# Mutational analysis of a nanobody designed against 7,8-dihydroneopterin aldolase

The target is 7,8-dihydroneopterin aldolase from Bacteroidales, an enzyme of folate biosynthesis. Its binding site is largely helical and combines an acidic patch with neutral polar and small hydrophobic residues. The binder is a 124-residue nanobody, numbered sequentially rather than by an antibody scheme. All structures and outcomes described here are computed, not measured, and real binding may differ.

Target sequence: MKTAIHIGSMRFYAYHGVLPQEQKAGNYFRVEVTLYTDFSRALTSDSLDDTVNYADIYQVIADEMAHPSQLLEHVAGRIITALTHQFPSITGGKIIVTKEKPPITGDIRDVSVVVEW

Starting nanobody, the initial lead: QVQLVESGGGLVQTGDSLRLSCAASGRTFSTYYMGWFRQAPGKERELVAAIRWFDGRTYYADFAKGRFTISRDNAKNMLYLRMSSLKPEDTAVYYCAAAKRPLSTLSAEFYDYWGQGTQVTVSS

Backbone model:
Amino acid sequence: MKTAIHIGSMRFYAYHGVLPQEQKAGNYFRVEVTLYTDFSRALTSDSLDDTVNYADIYQVIADEMAHPSQLLEHVAGRIITALTHQFPSITGGKIIVTKEKPPITGDIRDVSVVVEW
Amino acid sequence: QVQLVESGGGLVQTGDSLRLSCAASGRTFSTYYMGWFRQAPGKERELVAAIRWFDGRTYYADFAKGRFTISRDNAKNMLYLRMSSLKPEDTAVYYCAAAKRPLSTLSAEFYDYWGQGTQVTVSS
Repeated sequence: MKTAIHIGSMRFYAYHGVLPQEQKAGNYFRVEVTLYTDFSRALTSDSLDDTVNYADIYQVIADEMAHPSQLLEHVAGRIITALTHQFPSITGGKIIVTKEKPPITGDIRDVSVVVEW
Repeated sequence: QVQLVESGGGLVQTGDSLRLSCAASGRTFSTYYMGWFRQAPGKERELVAAIRWFDGRTYYADFAKGRFTISRDNAKNMLYLRMSSLKPEDTAVYYCAAAKRPLSTLSAEFYDYWGQGTQVTVSS
């Protein structure tokens, strides 16, 4: 049996960016995660002790989003590191970090980086 | 399962500096925050500073910014608070605390383990 926790698009106002104006003004970012962790016991026990509390997952991600990086790749890396340190049962996953309305000449709605591990 | 022991408190004069220490034992990788709280007579415990244990990211109450520095020695399981430019209003019992979950750093109710406290008294 293979089990995962998926948290759909979490939206944050944050200050990630290379340009000084991005770092001052901020922007909206989204994070989406799928995290492989064995919660097969929770399927029958109905116990929080047998899974990873997704509220705690959210708070770890929010803490990382509150501290700026220049690159979305670095944001993704910091989130992966924080999640795997805090929740050792996480064996792999997928993260998508999205910047809305990037400061690029052109008609681009958003840009994302994707990491699977 | 975590035990916390503070030291370094005492009587000092206004303008002095003091370093508090907290020895942690029994701690696992599940500890997310460690922090210092203080409680003056008749008041509630209030956050002084907190640190995220795995990478050392720091969080400070407004009154502590610029005067107090939280730090840790991961290898020795030690938490420190360097207090400078001390004032009589800093007089309080100072507590070391640890939180398992990544909740708010501000609220004492989210910290799972507490030391017995060490008295700091700042005379005018």

## 1. S30Q

The binder's S30, in CDR1, only grazes target Q86. Judged against the current lead, the predicted effect of S30Q on binding is neutral. The longer glutamine finds no lasting partner, suggesting that this position is peripheral.

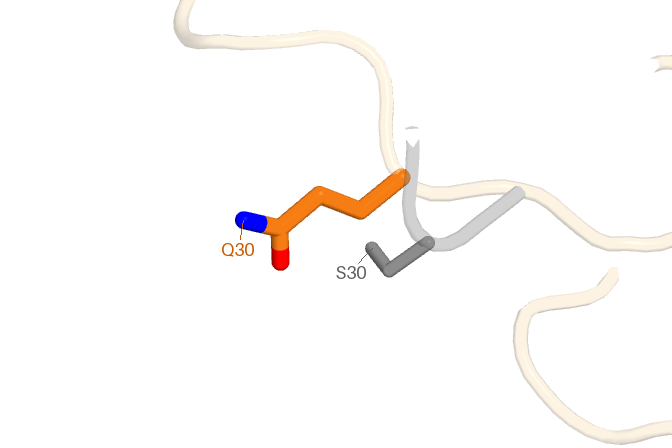
Close-up of S30Q, with no target residue near enough to draw; close-ups show old side chains in gray, new ones in orange and target residues in blue. In every panel, a dashed line is a polar contact in that particular model; the text counts only contacts that most of the models share.

## 2. T31I and R101H

Binder T31, in CDR1, has no stable target contact, whereas R101, in CDR3, packs against target D56 and forms a salt bridge with it. Together, T31I and R101H are predicted to weaken binding greatly. No reliable bound arrangement emerges. Losing the salt bridge is a plausible cause, although the two mutations are not separated here.

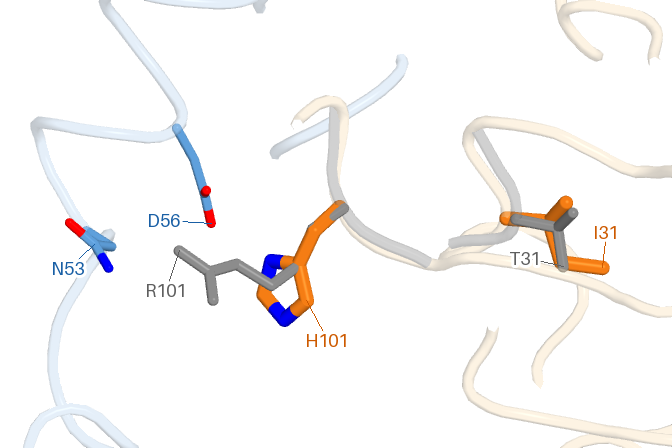
R101H and T31I, with target N53 and D56.

## 3. F54N and R57G

This variant introduces F54N and R57G in CDR2. F54 packs against target A82 and H85. R57 forms salt bridges with target D63 and E64, hydrogen-bonds to the D63 backbone and to H67, and rests against H67, though it lies near the like-charged R78.

The expected effect on binding is strongly detrimental, and the nanobody cannot be placed with confidence. Losing the aromatic packing, the polar network or both could be responsible.

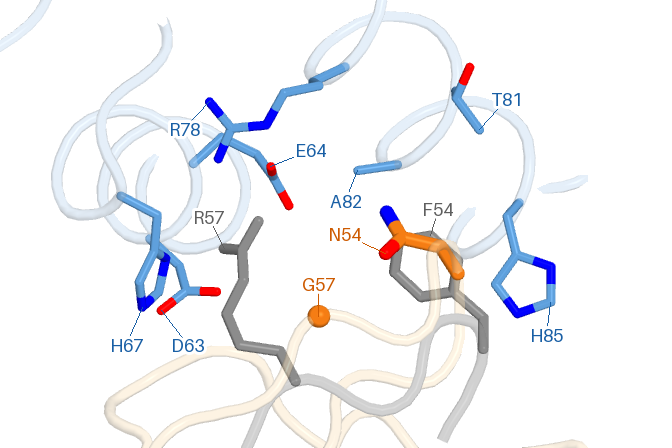
R57G and F54N, with target D63, E64, H67, R78, A82 and H85.

## 4. K100N and R101G

In CDR3, K100 hydrogen-bonds through its backbone to target Q86, and R101 pairs with target D56. The K100N/R101G variant is predicted to be far less able to bind, and its position on the target is uncertain. Asparagine could in principle keep a backbone bond, but glycine cannot form the salt bridge and may also loosen the loop.

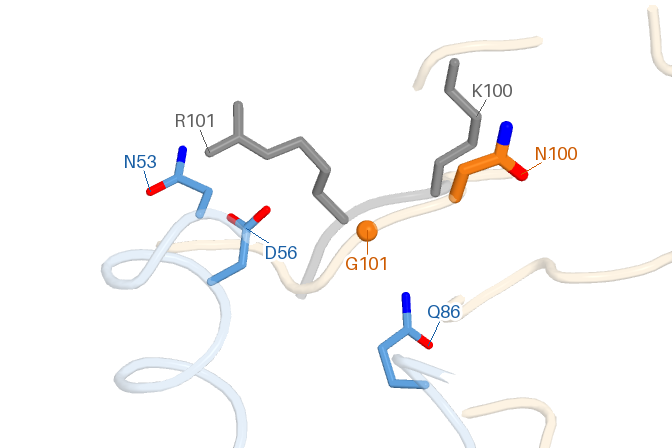
R101G and K100N, with target N53, D56 and Q86.

## 5. Y33N and R52G

Y33, in CDR1, hydrogen-bonds to target D63, while R52, in CDR2, forms salt bridges with D63 and E64. With Y33N and R52G, the nanobody is expected to bind much less strongly. The modelled complex is unreliable. Both mutations shorten side chains that reach the acidic patch, probably leaving it poorly complemented, but their shares are unknown.

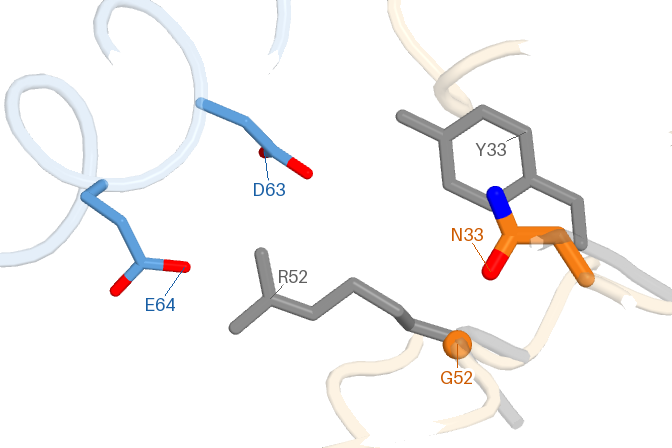
R52G and Y33N laid onto the earlier design's pose, with target D63 and E64.

## 6. T31I and F110G

Neither T31 in CDR1 nor F110 in CDR3 holds a steady contact with the target. Relative to the current lead, the computed effect of T31I with F110G on binding is neutral, and neither is retained. I31 merely brushes target Q86 and G110 makes no lasting contact, consistent with both lying outside the core interface.

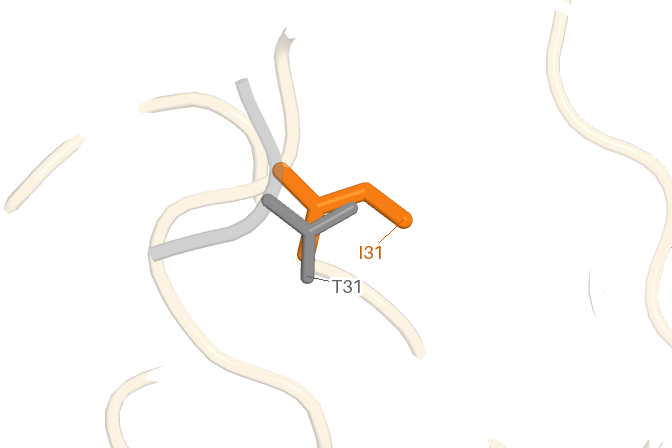
Close-up of T31I, with no target residue near enough to draw.

## 7. R101H

R101H now alters, on its own, the CDR3 arginine that pairs with target D56. It is predicted to weaken binding, and no trustworthy pose is obtained. Histidine is shorter and mostly uncharged at neutral pH, so it is probably a poor partner for the aspartate. The loss is smaller than in variant 2, which also carries T31I.

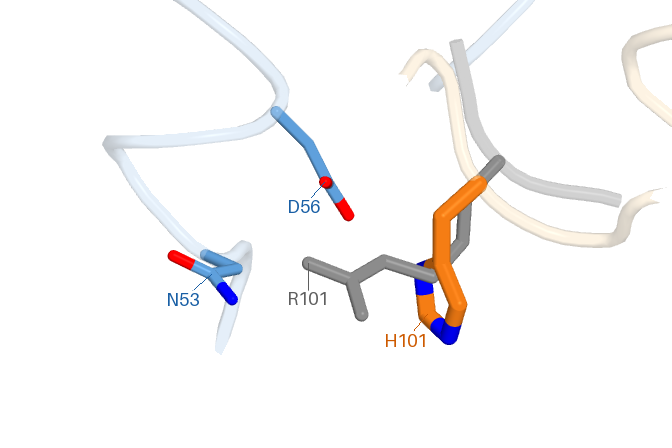
R101H, with target N53 and D56.

## 8. F54H

F54H exchanges the CDR2 ring that lies against target A82 and H85 for an imidazole. Its modelled effect on binding is severely detrimental, leaving the nanobody without a well-defined placement. A ring alone seems insufficient: this patch probably needs the larger, nonpolar face of phenylalanine.

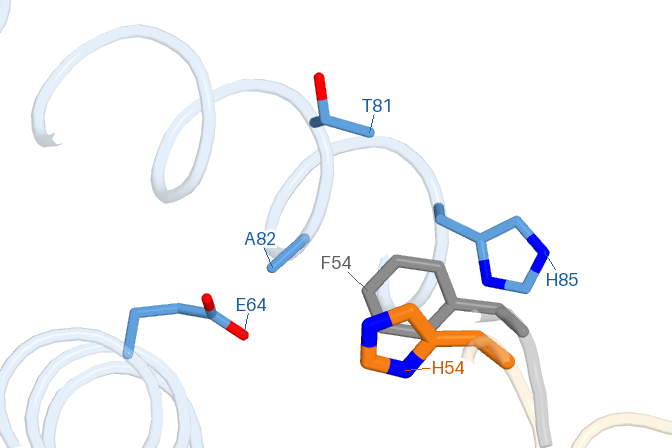
F54H, with target E64, T81, A82 and H85.

## 9. Y32K

Y32, in CDR1, packs against target V60 and Q86 and hydrogen-bonds to D63. The Y32K variant is predicted to be better able to bind, and it becomes the current lead.

K32 packs against target Q86 and hydrogen-bonds to its backbone. Binder F54 gains contact with Q86 and binder P102 with target F87, while binder Y33 loses its bond to D63. Q86 ends a helix, where exposed backbone carbonyls would suit a lysine amine, and this may let the nanobody settle closer to that end.

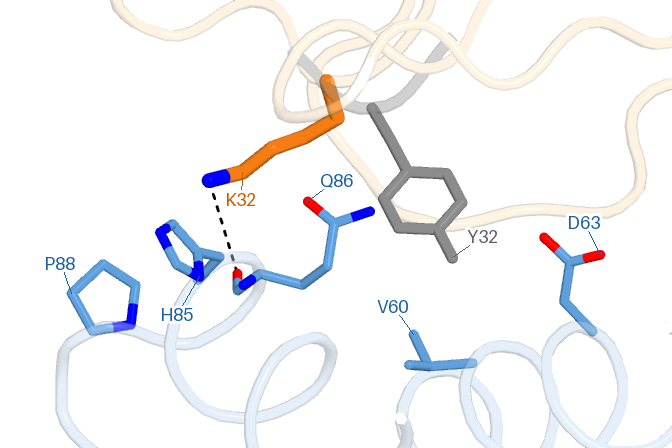
Y32K, with target V60, D63, H85, Q86 and P88.

## 10. T31I and K32Y

T31I changes a CDR1 residue with no steady contact, and K32Y restores tyrosine in place of the lysine bonded to the backbone of target Q86. So mutated, the nanobody is expected to bind much less strongly than the current lead.

Y32 packs against target V60 and Q86 without the backbone bond, and I31 only skims Q86. Binder P102 trades target F87 for Q59, while binder F54 and Y59 lose their packing on Q86 and D63, respectively. The reversion probably undoes the fit gained in variant 9, though T31I may contribute.

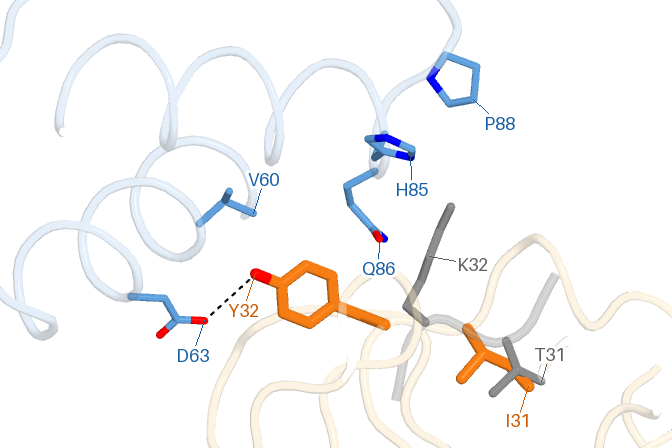
K32Y and T31I, with target V60, D63, H85, Q86 and P88.

## 11. R101H and F110N

R101H and F110N both lie in CDR3, where R101 forms a salt bridge with target D56 and F110 has no persistent contact. Against the current lead, the predicted effect is a reduction in binding. Neither new residue engages the target steadily. The missing salt bridge is the likelier cause, since R101H alone is unfavorable in variant 7.

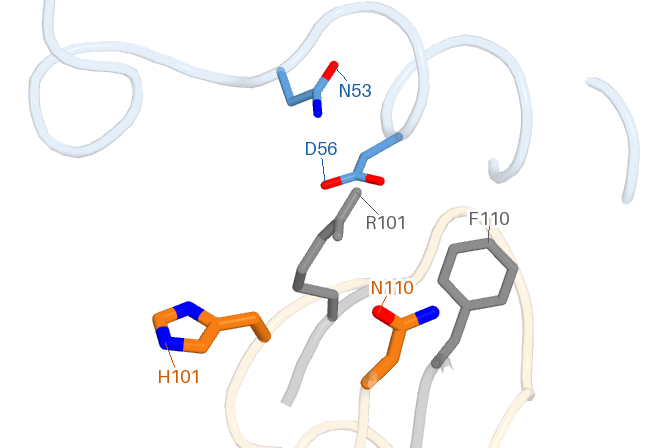
R101H and F110N, with target N53 and D56.

## 12. S30Q and L103G

In the current lead, CDR1 residue S30 has no steady contact, and CDR3 residue L103 lightly touches target Q59. S30Q with L103G is predicted to strengthen binding, and both mutations are carried forward in a new lead.

Q30 makes no lasting contact, and G103 only grazes target D56, Q59 and V60, so the contacts do not explain the gain. Glycine may help CDR3 fit against the helix, but it is never tested alone, and S30Q is neutral by itself only in the starting background.

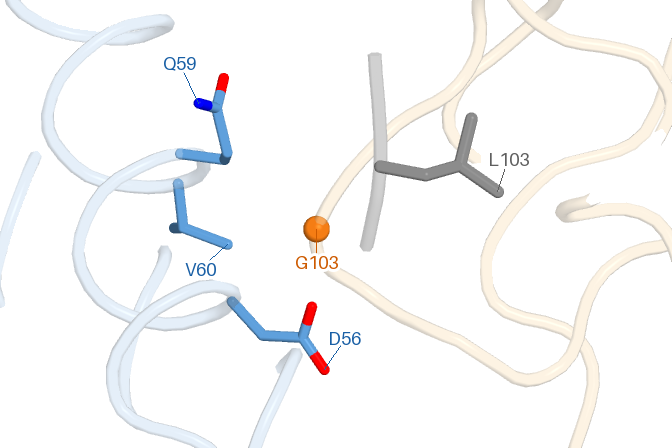
L103G, with target D56, Q59 and V60.

## 13. K32Y and F54Q

Binder K32 now hydrogen-bonds to the backbones of target H85 and Q86 and packs against Q86, while binder F54 lies against A82, H85 and Q86. The computed effect of K32Y with F54Q on binding is strongly detrimental, and no dependable complex results. Both residues grip the same helix end, and earlier variants suggest that either loss could be costly.

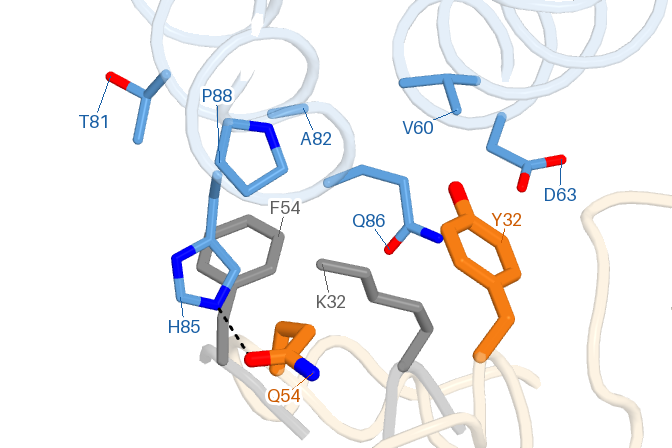
F54Q and K32Y, with target V60, D63, A82, H85 and Q86.

## 14. R101Y

R101Y places an aromatic residue where the CDR3 arginine packs against and pairs with target D56. This variant is predicted to be much less able to bind. Y101 scarcely reaches D56, and new packing of binder P102 on target V60 does not compensate. As with histidine and glycine, the side chain lacks a firm positive charge, which is probably what D56 requires.

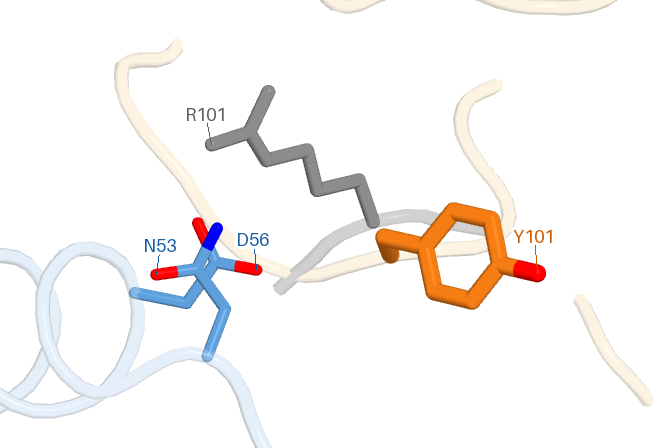
R101Y, with target N53 and D56.

## 15. K32S

K32S shortens the CDR1 side chain that packs against target Q86 and bonds to the H85 and Q86 backbones. With this mutation, the nanobody is expected to bind less strongly, so the current lead stands. S32 hydrogen-bonds to Q86 but loses the packing and the backbone bonds. Serine and tyrosine both offer a hydroxyl, yet neither seems to replace lysine's flexible reach and charge.

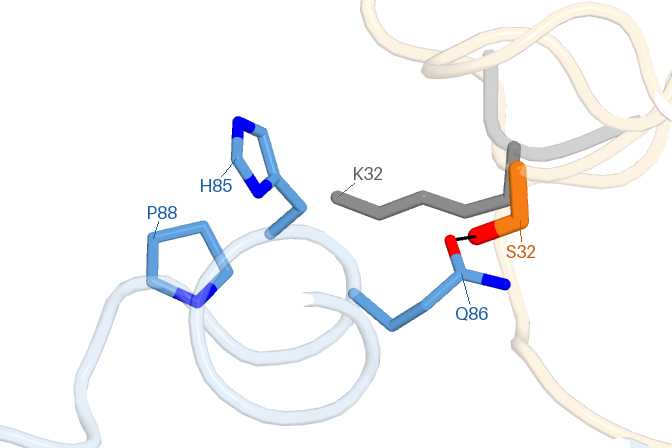
K32S, with target H85, Q86 and P88.

## What the predictions favor at this site

The best design is variant 12, carrying S30Q, Y32K and L103G. It is predicted to bind far better than the starting nanobody, through a confidently modelled interface.

Final sequence: QVQLVESGGGLVQTGDSLRLSCAASGRTFQTKYMGWFRQAPGKERELVAAIRWFDGRTYYADFAKGRFTISRDNAKNMLYLRMSSLKPEDTAVYYCAAAKRPGSTLSAEFYDYWGQGTQVTVSS

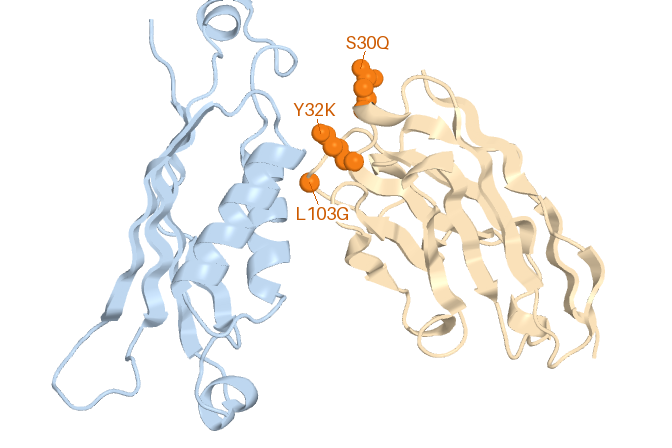
The final complex, with the target in pale blue, the binder in pale orange and side chains that differ from the start as orange spheres.

At the helix end formed by target A82, H85 and Q86, the predictions favor lysine at binder position 32 to bond to the backbone and phenylalanine at 54 for nonpolar packing. Binder Y33 adds a hydrogen bond to Q86, and P102 packs against Q86 and F87.

Along the acidic face, they favor arginine at binder position 101, opposite target D56. Binder R52 and R57 pair with D63 and E64, supported by Y59 at D63, although these two arginines are only tested alongside other mutations. Positions 30, 31 and 110 contribute little direct contact, and glycine at 103 is favored in combination with Q30.

The predictions argue against tyrosine or serine at 32, smaller polar residues at 54, and replacing the interface arginines with uncharged residues.